# Minibinder edits against PqqD

The target is coenzyme PQQ synthesis protein D (PqqD) from Lachnospiraceae.

Target sequence: MLVKRIRLKPGYVLLEMGGEFNIFSEADKMNGSLVCMPSINELGIALWALMEKGVDCEGLIRYTMERNGIDEEEAELDVGEFLAKLIHAGIVDCDK

Starting binder: SSFAERIHSLVVAIIQNNQKIFKNNPAVQKAIQKVLDEAEDIKKKKLSKKELRKLIQDFIQVLQEIKKEHPENEGILELLIEFLQSMKKKLQ

Backbone model:
């Protein structure tokens, strides 16, 4: 199975602005600017909420399978695409 | 197949979205460009599972080299490597 523990770094929030959901840094008072992740779809919103509760990769995949009625292979790709965006933005940590 | 095409697109996206990790080493940048060229070549020839597994393995090897040179990025690079290993396995 995939990596055991991915978690959100503290100080980031998902907010709706103008009909789009974006991630903001609470700690970046100099800019007040968006983290570099311009759009989050409905699945991403749900996955974010689960990550805030400490759900690991396996749980995210199972949730996606159930939510979207898709098999594990497709769900792993969907979750992977979301996580790659978070990794790019530098807002996740990976523990053993 | 549709699954193989999605994996190919995800691998390319990972490379493109994470170029900041790669930008400070010309040898690494050159190796990354070779992986991107390989990705384009196999797409032109109709994407096969065998060639896609090789692409993923080549990318993993580059990420492992970067990990040795940039220990500050070890956690993220290990995450990417483990994810790519999982994708390669599913292409058997």
């Amino acid at each position: 199975m995939l990596v055991k523990r991915i978690r959100l770094k503290p100080g980031y929030v998902l907010l709706e602005m103008g009909g789009e959901f974006n991630i903001f840094s609470e700690a970046d008072k100099m800019n007040g600017s968006l983290v570099c992740m311009p759009s989050i779809n409905e699945l991403g919103i749900a996955l974010w909420a689960l990550m805030e509760k400490g759900v690991d990769c396996e749980g995210l995949i199972r949730y996606t399978m159930e939510r979207n009625g898709i098999d594990e292979e497709e769900a792993e790709l969907d979750v992977g695409e979301f996580l790659a965006k978070l990794i790019h933005a530098g807002i996740v940590d990976c523990d053993k | 197949s549709s699954f193989a095409e999605r994996i190919h697109s995800l691998v390319v996206a990972i490379i493109q979205n994470n170029q900041k990790i790669f930008k400070n080493n010309p040898a690494v940048q050159k190796a990354i460009q070779k992986v991107l060229d390989e990705a384009e070549d196999i797409k032109k020839k109709k994407l096969s599972k065998k060639e896609l597994r090789k692409l993923i393995q080549d990318f993993i090897q580059v990420l492992q080299e970067i990990k040795k040179e940039h220990p500050e990025n070890e956690g993220i690079l290990e995450l990417l490597i483990e994810f790519l290993q999982s994708m390669k396995k599913k292409l058997q």

Every structure and binding outcome here is a computed prediction, with no measurement behind it.

## Helix 4 and its neighbours

Round 1 gives the binder leucine in place of Ile32, aspartate in place of Lys34 and isoleucine in place of Leu79. Predicted affinity is essentially unchanged, so the starting design remains the baseline. The first two sit in helix 2, without lasting target contact. On helix 4, Ile79 meets the same target residues as leucine (Val3, Ile6, Ile87 and Cys94), suggesting that this greasy patch accepts either shape.

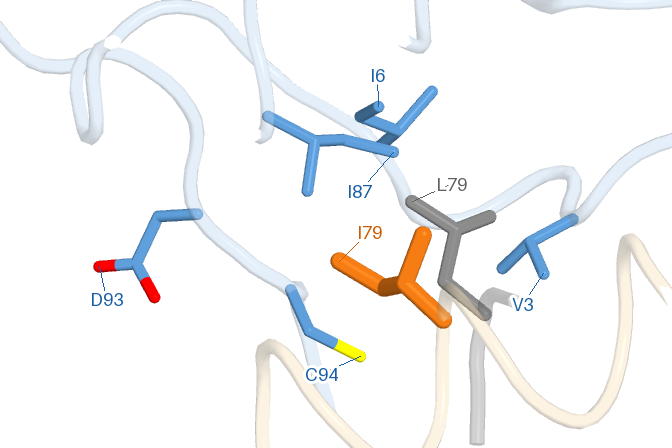
Isoleucine in place of Leu79 near target Val3, Ile6, Ile87 and Cys94, with the old side chain gray, the new one orange and the target blue. The close-ups each come from a single predicted structure, whose polar contacts are dashed; the text follows the consensus of the predictions, so the two can differ.

In round 2, glycine in place of Asn17 and leucine in place of Ile76 are predicted to boost binding, and both join the baseline. Helix 1 largely gives up Asn17's contact with target His88. On helix 4, Ile76 only grazed target Ile87 and Val92, whereas leucine rests against target Cys94. That closer nonpolar fit may help, though the edits are not separated.

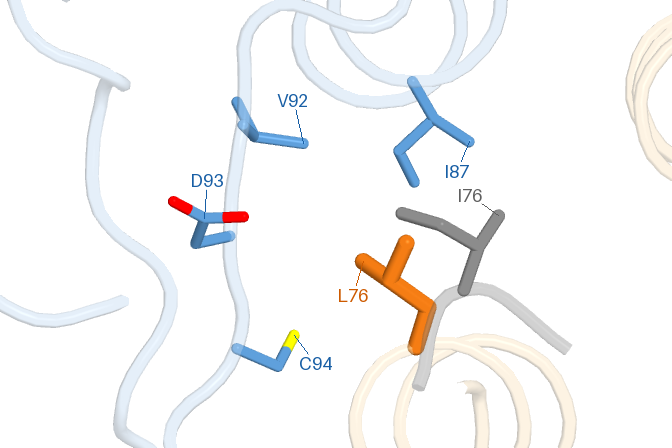
Leucine in place of Ile76, near target Ile87, Val92 and Cys94.

Round 3 combines tyrosine in place of Phe3, lysine in place of Leu79 and alanine in place of Glu82. Computed binding goes down sharply, with no reliable placement of the binder. The original side chains lay against target Leu77, Ile6 and Cys94, and Val3, respectively. Putting lysine's charge into a nonpolar patch is one plausible cost.

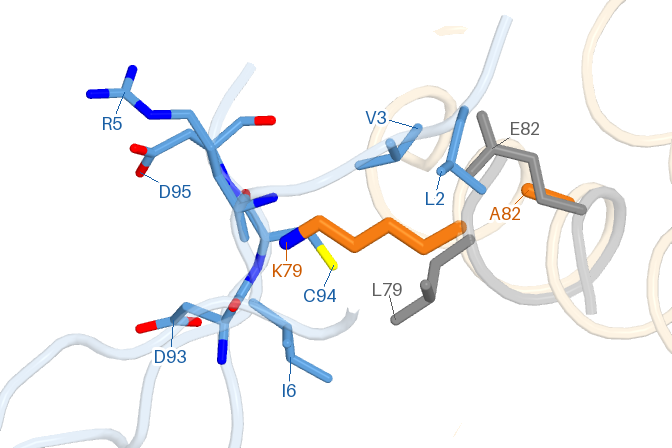
Lysine in place of Leu79 and alanine in place of Glu82, overlaid on the baseline pose near target Val3, Ile6 and Cys94.

With lysine in place of Ala13 and arginine in place of Glu82, round 4 has much lower predicted affinity and no trustworthy complex. Ala13, on helix 1, only brushed target His88, while Glu82 leaned on target Val3. Both edits add length and positive charge, and either could be responsible.

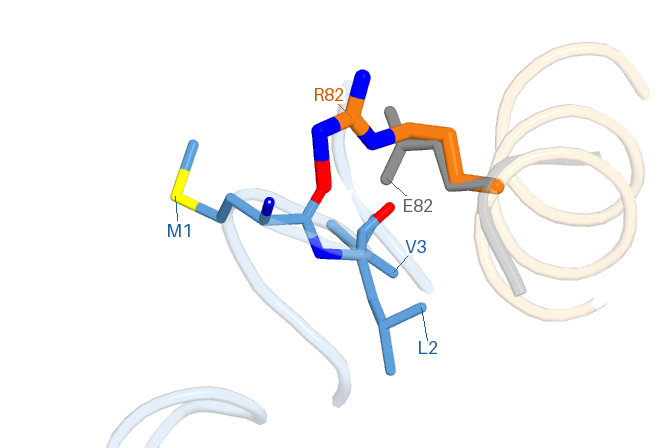
Arginine in place of Glu82, beside target Met1, Leu2 and Val3.

## Helices 1 and 4 at the acidic patch

Round 5 puts methionine in place of Arg6, Leu10 and Glu82. Predicted binding is far weaker, and the binding mode becomes uncertain. Arg6 lay along target Leu77 and formed salt bridges with target Asp78 and Glu81, which neutral methionine cannot do. The edits also alter Leu10's surface against target Gly80 and Glu81, and Glu82's against target Val3.

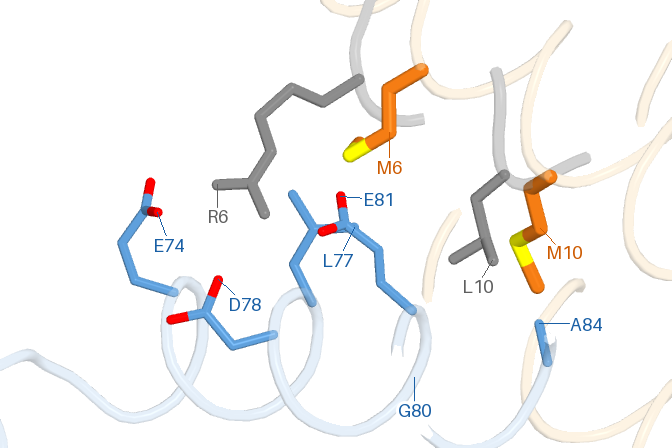
Methionine in place of Arg6 and Leu10, overlaid on the baseline pose near target Leu77, Asp78, Gly80 and Glu81.

In round 6, serine in place of Ile14 and valine in place of Met87 are expected to reduce affinity greatly, leaving no dependable pose. Contacts explain little: Ile14 only skimmed target Ala84 and His88, and Met87 target Leu77. The binder's fold may suffer, since serine removes hydrophobic bulk and β-branched valine is less suited to a helix.

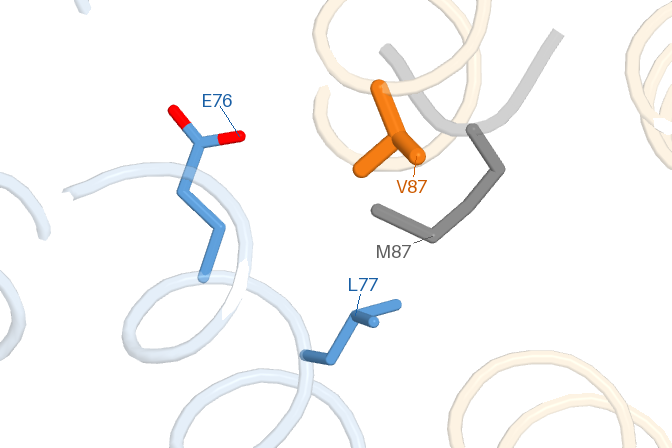
Valine in place of Met87, near target Glu76 and Leu77.

Round 7 brings glutamine in place of Arg6, leucine in place of Phe83 and methionine in place of Lys90. Computed binding goes down steeply, without a settled pose. Arg6 paired with target Asp78 and Glu81, Lys90 paired with target Glu76, and Phe83's ring covered target Gly80. Removing two positive charges from an acidic face probably hurts, as might losing the ring.

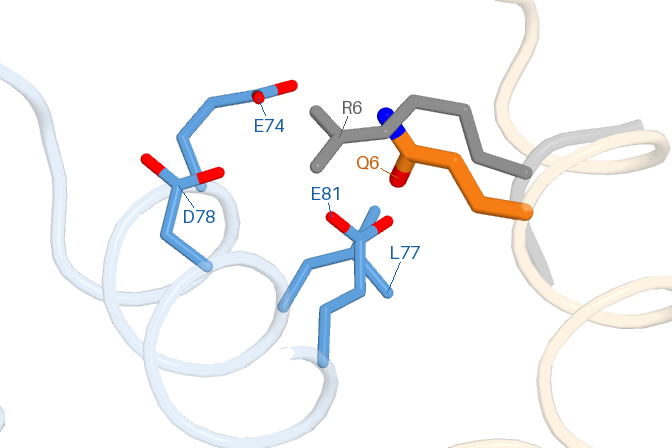
Glutamine in place of Arg6, overlaid on the baseline pose near target Glu74, Leu77, Asp78 and Glu81.

Glutamate in place of Arg6 and isoleucine in place of Met87, in round 8, are predicted to diminish binding severely. No convincing complex emerges. Glutamate would face Arg6's former partners, target Asp78 and Glu81, with a like charge. Position 87, only lightly touching target Leu77 before, again receives a β-branched residue.

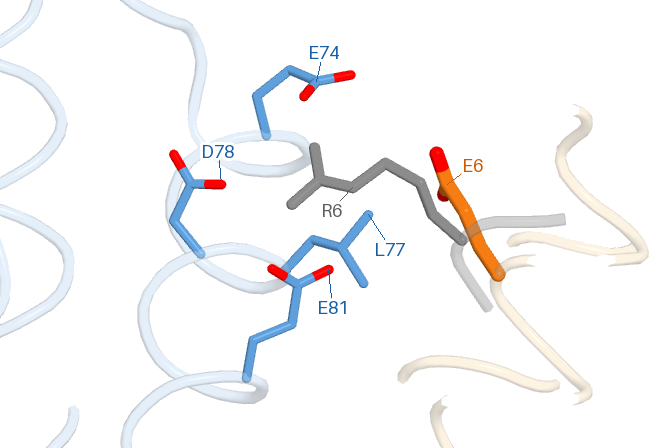
Glutamate in place of Arg6, overlaid on the baseline pose near target Leu77, Asp78 and Glu81.

Round 9 introduces lysine in place of Arg6 and valine in place of Ile14. Predicted affinity is much higher, and this becomes the baseline. Lys6 keeps the salt bridge to target Asp78, drops the one to Glu81, and lies along target Glu74, Leu77 and Asp78. Val14 stays nonpolar and only grazes target Ala84.

The pose also shifts. Binder Ala13 settles against target Glu81 and Lys85, binder Phe3 moves from target Leu77 to Glu74, and binder Lys90 loses its bridge to target Glu76. A shorter cation may allow better seating, but the valine could contribute too.

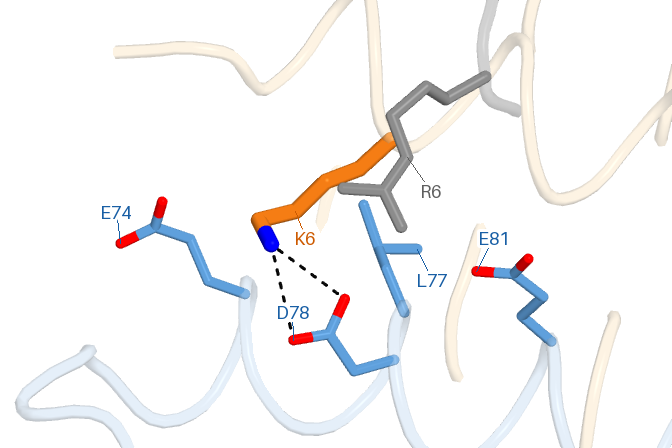
Lysine in place of Arg6, among target Glu74, Leu77, Asp78 and Glu81.

## The loop and the ends of the interface

Round 10 tries lysine in place of Asn73 and aspartate in place of Leu76. Predicted binding is much weaker, with no credible placement. Asn73, in a loop, rested on target Ile87, and Leu76 on target Leu83 and Ile87. Burying charges against these hydrocarbon side chains is probably costly.

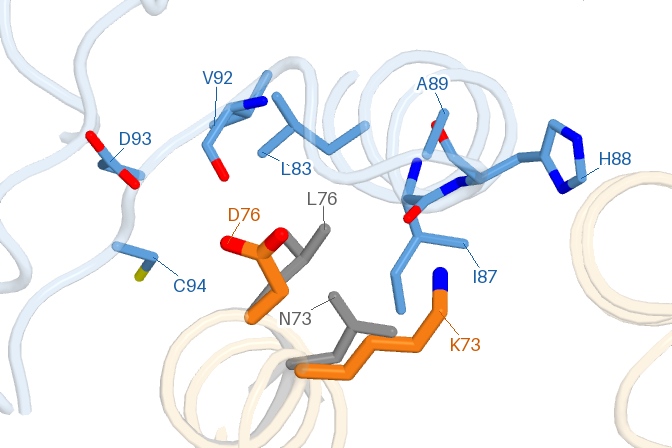
Aspartate in place of Leu76 and lysine in place of Asn73, overlaid on the baseline pose near target Leu83 and Ile87.

In round 11, arginine in place of Lys6 and serine in place of Glu82 send computed binding far down and leave the pose unresolved. Lys6 bridged to target Asp78, and Glu82 lay against target Leu2. Arginine retains the charge and gave a defined complex earlier, so suspicion falls on serine, although arginine may also fit the shifted pose poorly.

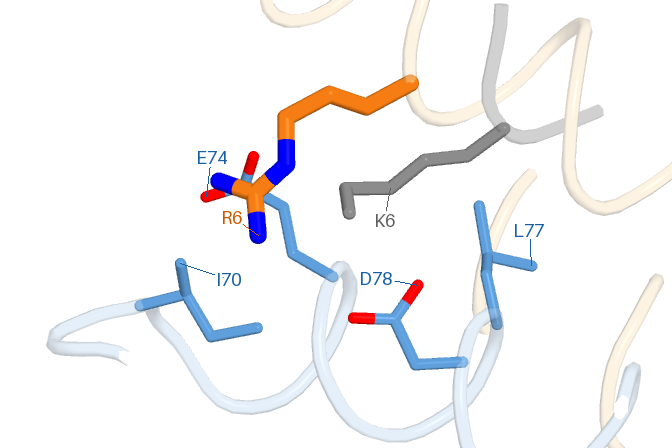
Arginine in place of Lys6, overlaid on the baseline pose near target Glu74, Leu77 and Asp78.

For round 12, with tyrosine in place of Ser2 and glutamine in place of Lys20, predicted affinity is lower. Ser2 had no lasting target contact, while tyrosine reaches target Ile70 and Glu74 and hydrogen-bonds to target Asp78. Position 20 stays clear. Binder Lys6 gains a bridge to target Glu81 but leaves Glu74, and binder Ala13 leaves Glu81. The added contacts may come at the expense of helix 1's seating.

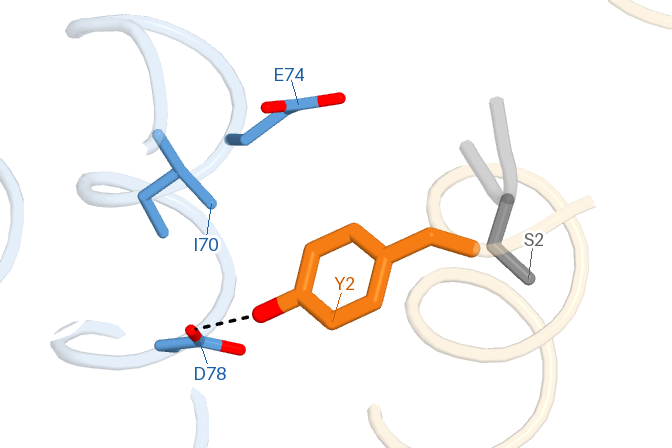
Tyrosine in place of Ser2, near target Ile70, Glu74 and Asp78.

Round 13 pairs glutamine in place of Lys20 with alanine in place of Lys44. Computed binding holds about level, and the baseline stays. Neither position engages the target before or after, which points to tyrosine as the previous round's liability. Binder Ala13 loses target Glu81 here too, so that loss alone is an unlikely explanation.

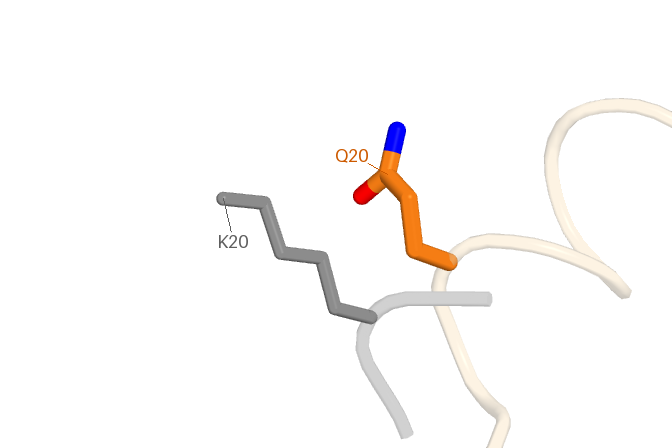
Glutamine in place of Lys20, with no target residue close enough to show.

## Along the two contact helices

Tryptophan in place of Ala13 and valine in place of Glu78, in round 14, are expected to reduce affinity drastically. The complex is no longer well defined. Ala13 sat against target Glu81 and Lys85, where a large ring probably lacks room. Valine also removes the charge through which binder Glu78 paired with target Lys4.

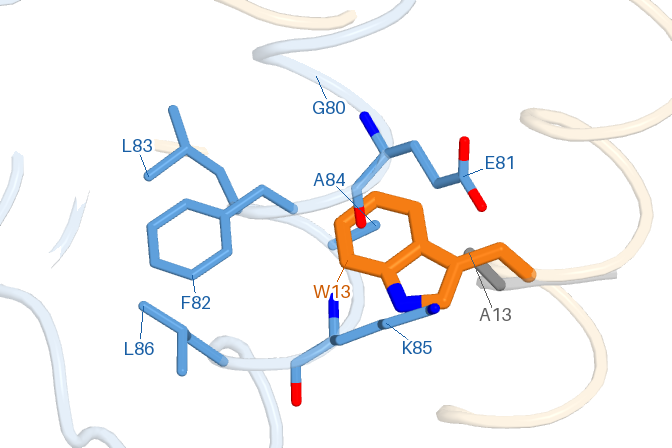
Tryptophan in place of Ala13, overlaid on the baseline pose near target Glu81, Ala84 and Lys85.

Round 15 sets asparagine in place of Ser9, glutamine in place of Lys20 and glycine in place of Met87. Predicted binding is stronger, and all three enter the baseline. Position 9 still only brushes target Glu81, and position 20 stays clear. Met87 pressed on target Glu73 and Leu77, while glycine just grazes Glu73.

Binder Phe3 and Ile7 now reach target Leu77, as binder Ala13 leaves target Glu81. Glycine is normally poor in helices, but here it may free space for helix 1, which valine and isoleucine would still occupy. Its effect is not isolated.

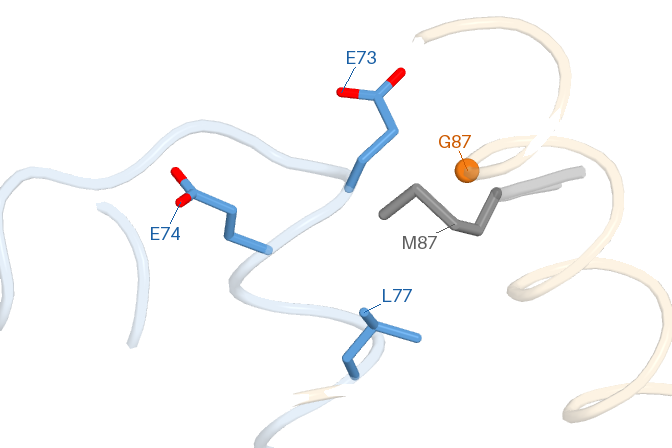
Glycine in place of Met87, near target Glu73, Glu74 and Leu77.

With glutamate in place of Lys6, threonine in place of Ala13 and isoleucine in place of Leu84, round 16 has far lower predicted affinity and no reliable pose. Glutamate would turn the attraction to target Asp78 into repulsion. Threonine might crowd target Lys85, where Ala13 rested, while Leu84 only skimmed target Leu77.

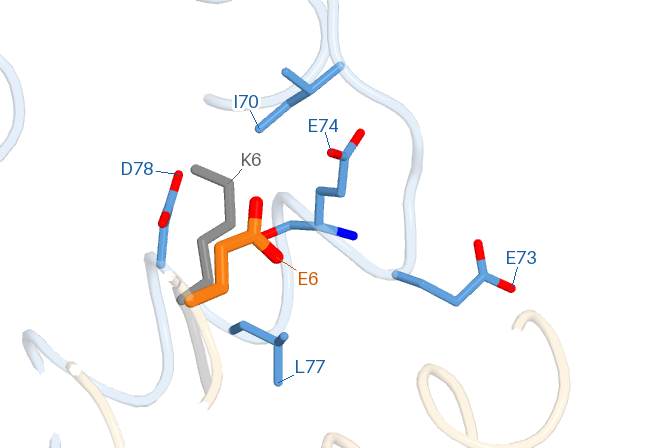
Glutamate in place of Lys6, overlaid on the baseline pose near target Glu74, Leu77 and Asp78.

Round 17 uses serine in place of Glu78 and alanine in place of Ser86, and computed binding goes down heavily. Position 78 has no steady target contact in either design. Ala86 touches target Glu73 and Glu76 but cannot keep serine's hydrogen bond to Glu73. Binder Ile7, Leu10 and Ala13 also lose target Leu77, Glu81 and Lys85, respectively. Despite new contacts elsewhere, the hydrogen bond may have been helping to align the helices.

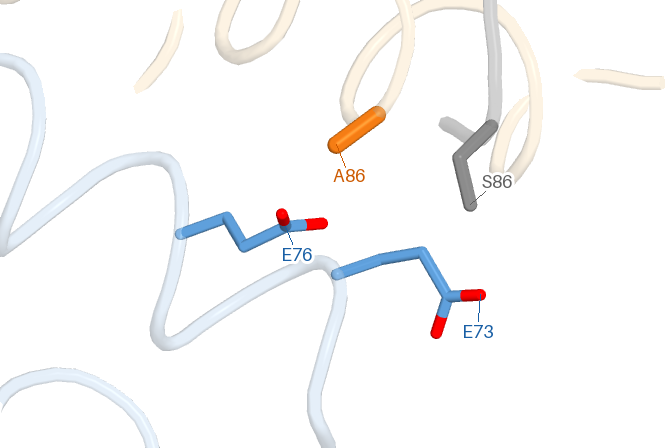
Alanine in place of Ser86, beside target Glu73 and Glu76.

## The whole interface

The best design is the round 15 baseline, with a confidently modelled interface and much higher predicted affinity than the start. It carries Lys6, Asn9, Val14, Gly17, Gln20, Leu76 and Gly87.

Final binder: SSFAEKIHNLVVAVIQGNQQIFKNNPAVQKAIQKVLDEAEDIKKKKLSKKELRKLIQDFIQVLQEIKKEHPENEGLLELLIEFLQSGKKKLQ

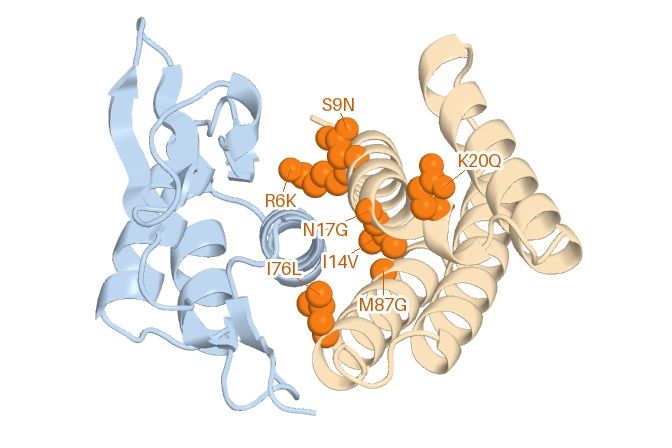
The final complex, with the target pale blue, the binder pale orange and side chains that differ from the start as orange spheres.

Because edits always come in groups, preferences at single positions are inferences. Against the target's acidic helix, the predictions favor positive charge: binder Lys6 by target Asp78 and binder Lys90 by target Asp71. They also favor a hydrogen-bond donor, binder Ser86, at target Glu73.

Nonpolar packing carries much of the rest. Binder Phe3 and Ile7 cover target Leu77, and binder Leu10, Leu80 and Phe83 surround target Gly80. Binder Leu76 meets target Leu83, Ile87 and Cys94, while binder Leu79 meets target Val3 and Cys57. Small residues are favored at binder positions 13 and 87.

The predictions argue against neutral or acidic residues at binder position 6, charges at 76 or 79, anything larger than alanine at 13, β-branching at 87 and tyrosine at 2. Binder Glu78 and Glu82 also look worth keeping, since every variant replacing either has far weaker predicted binding, although their contacts only partly explain why.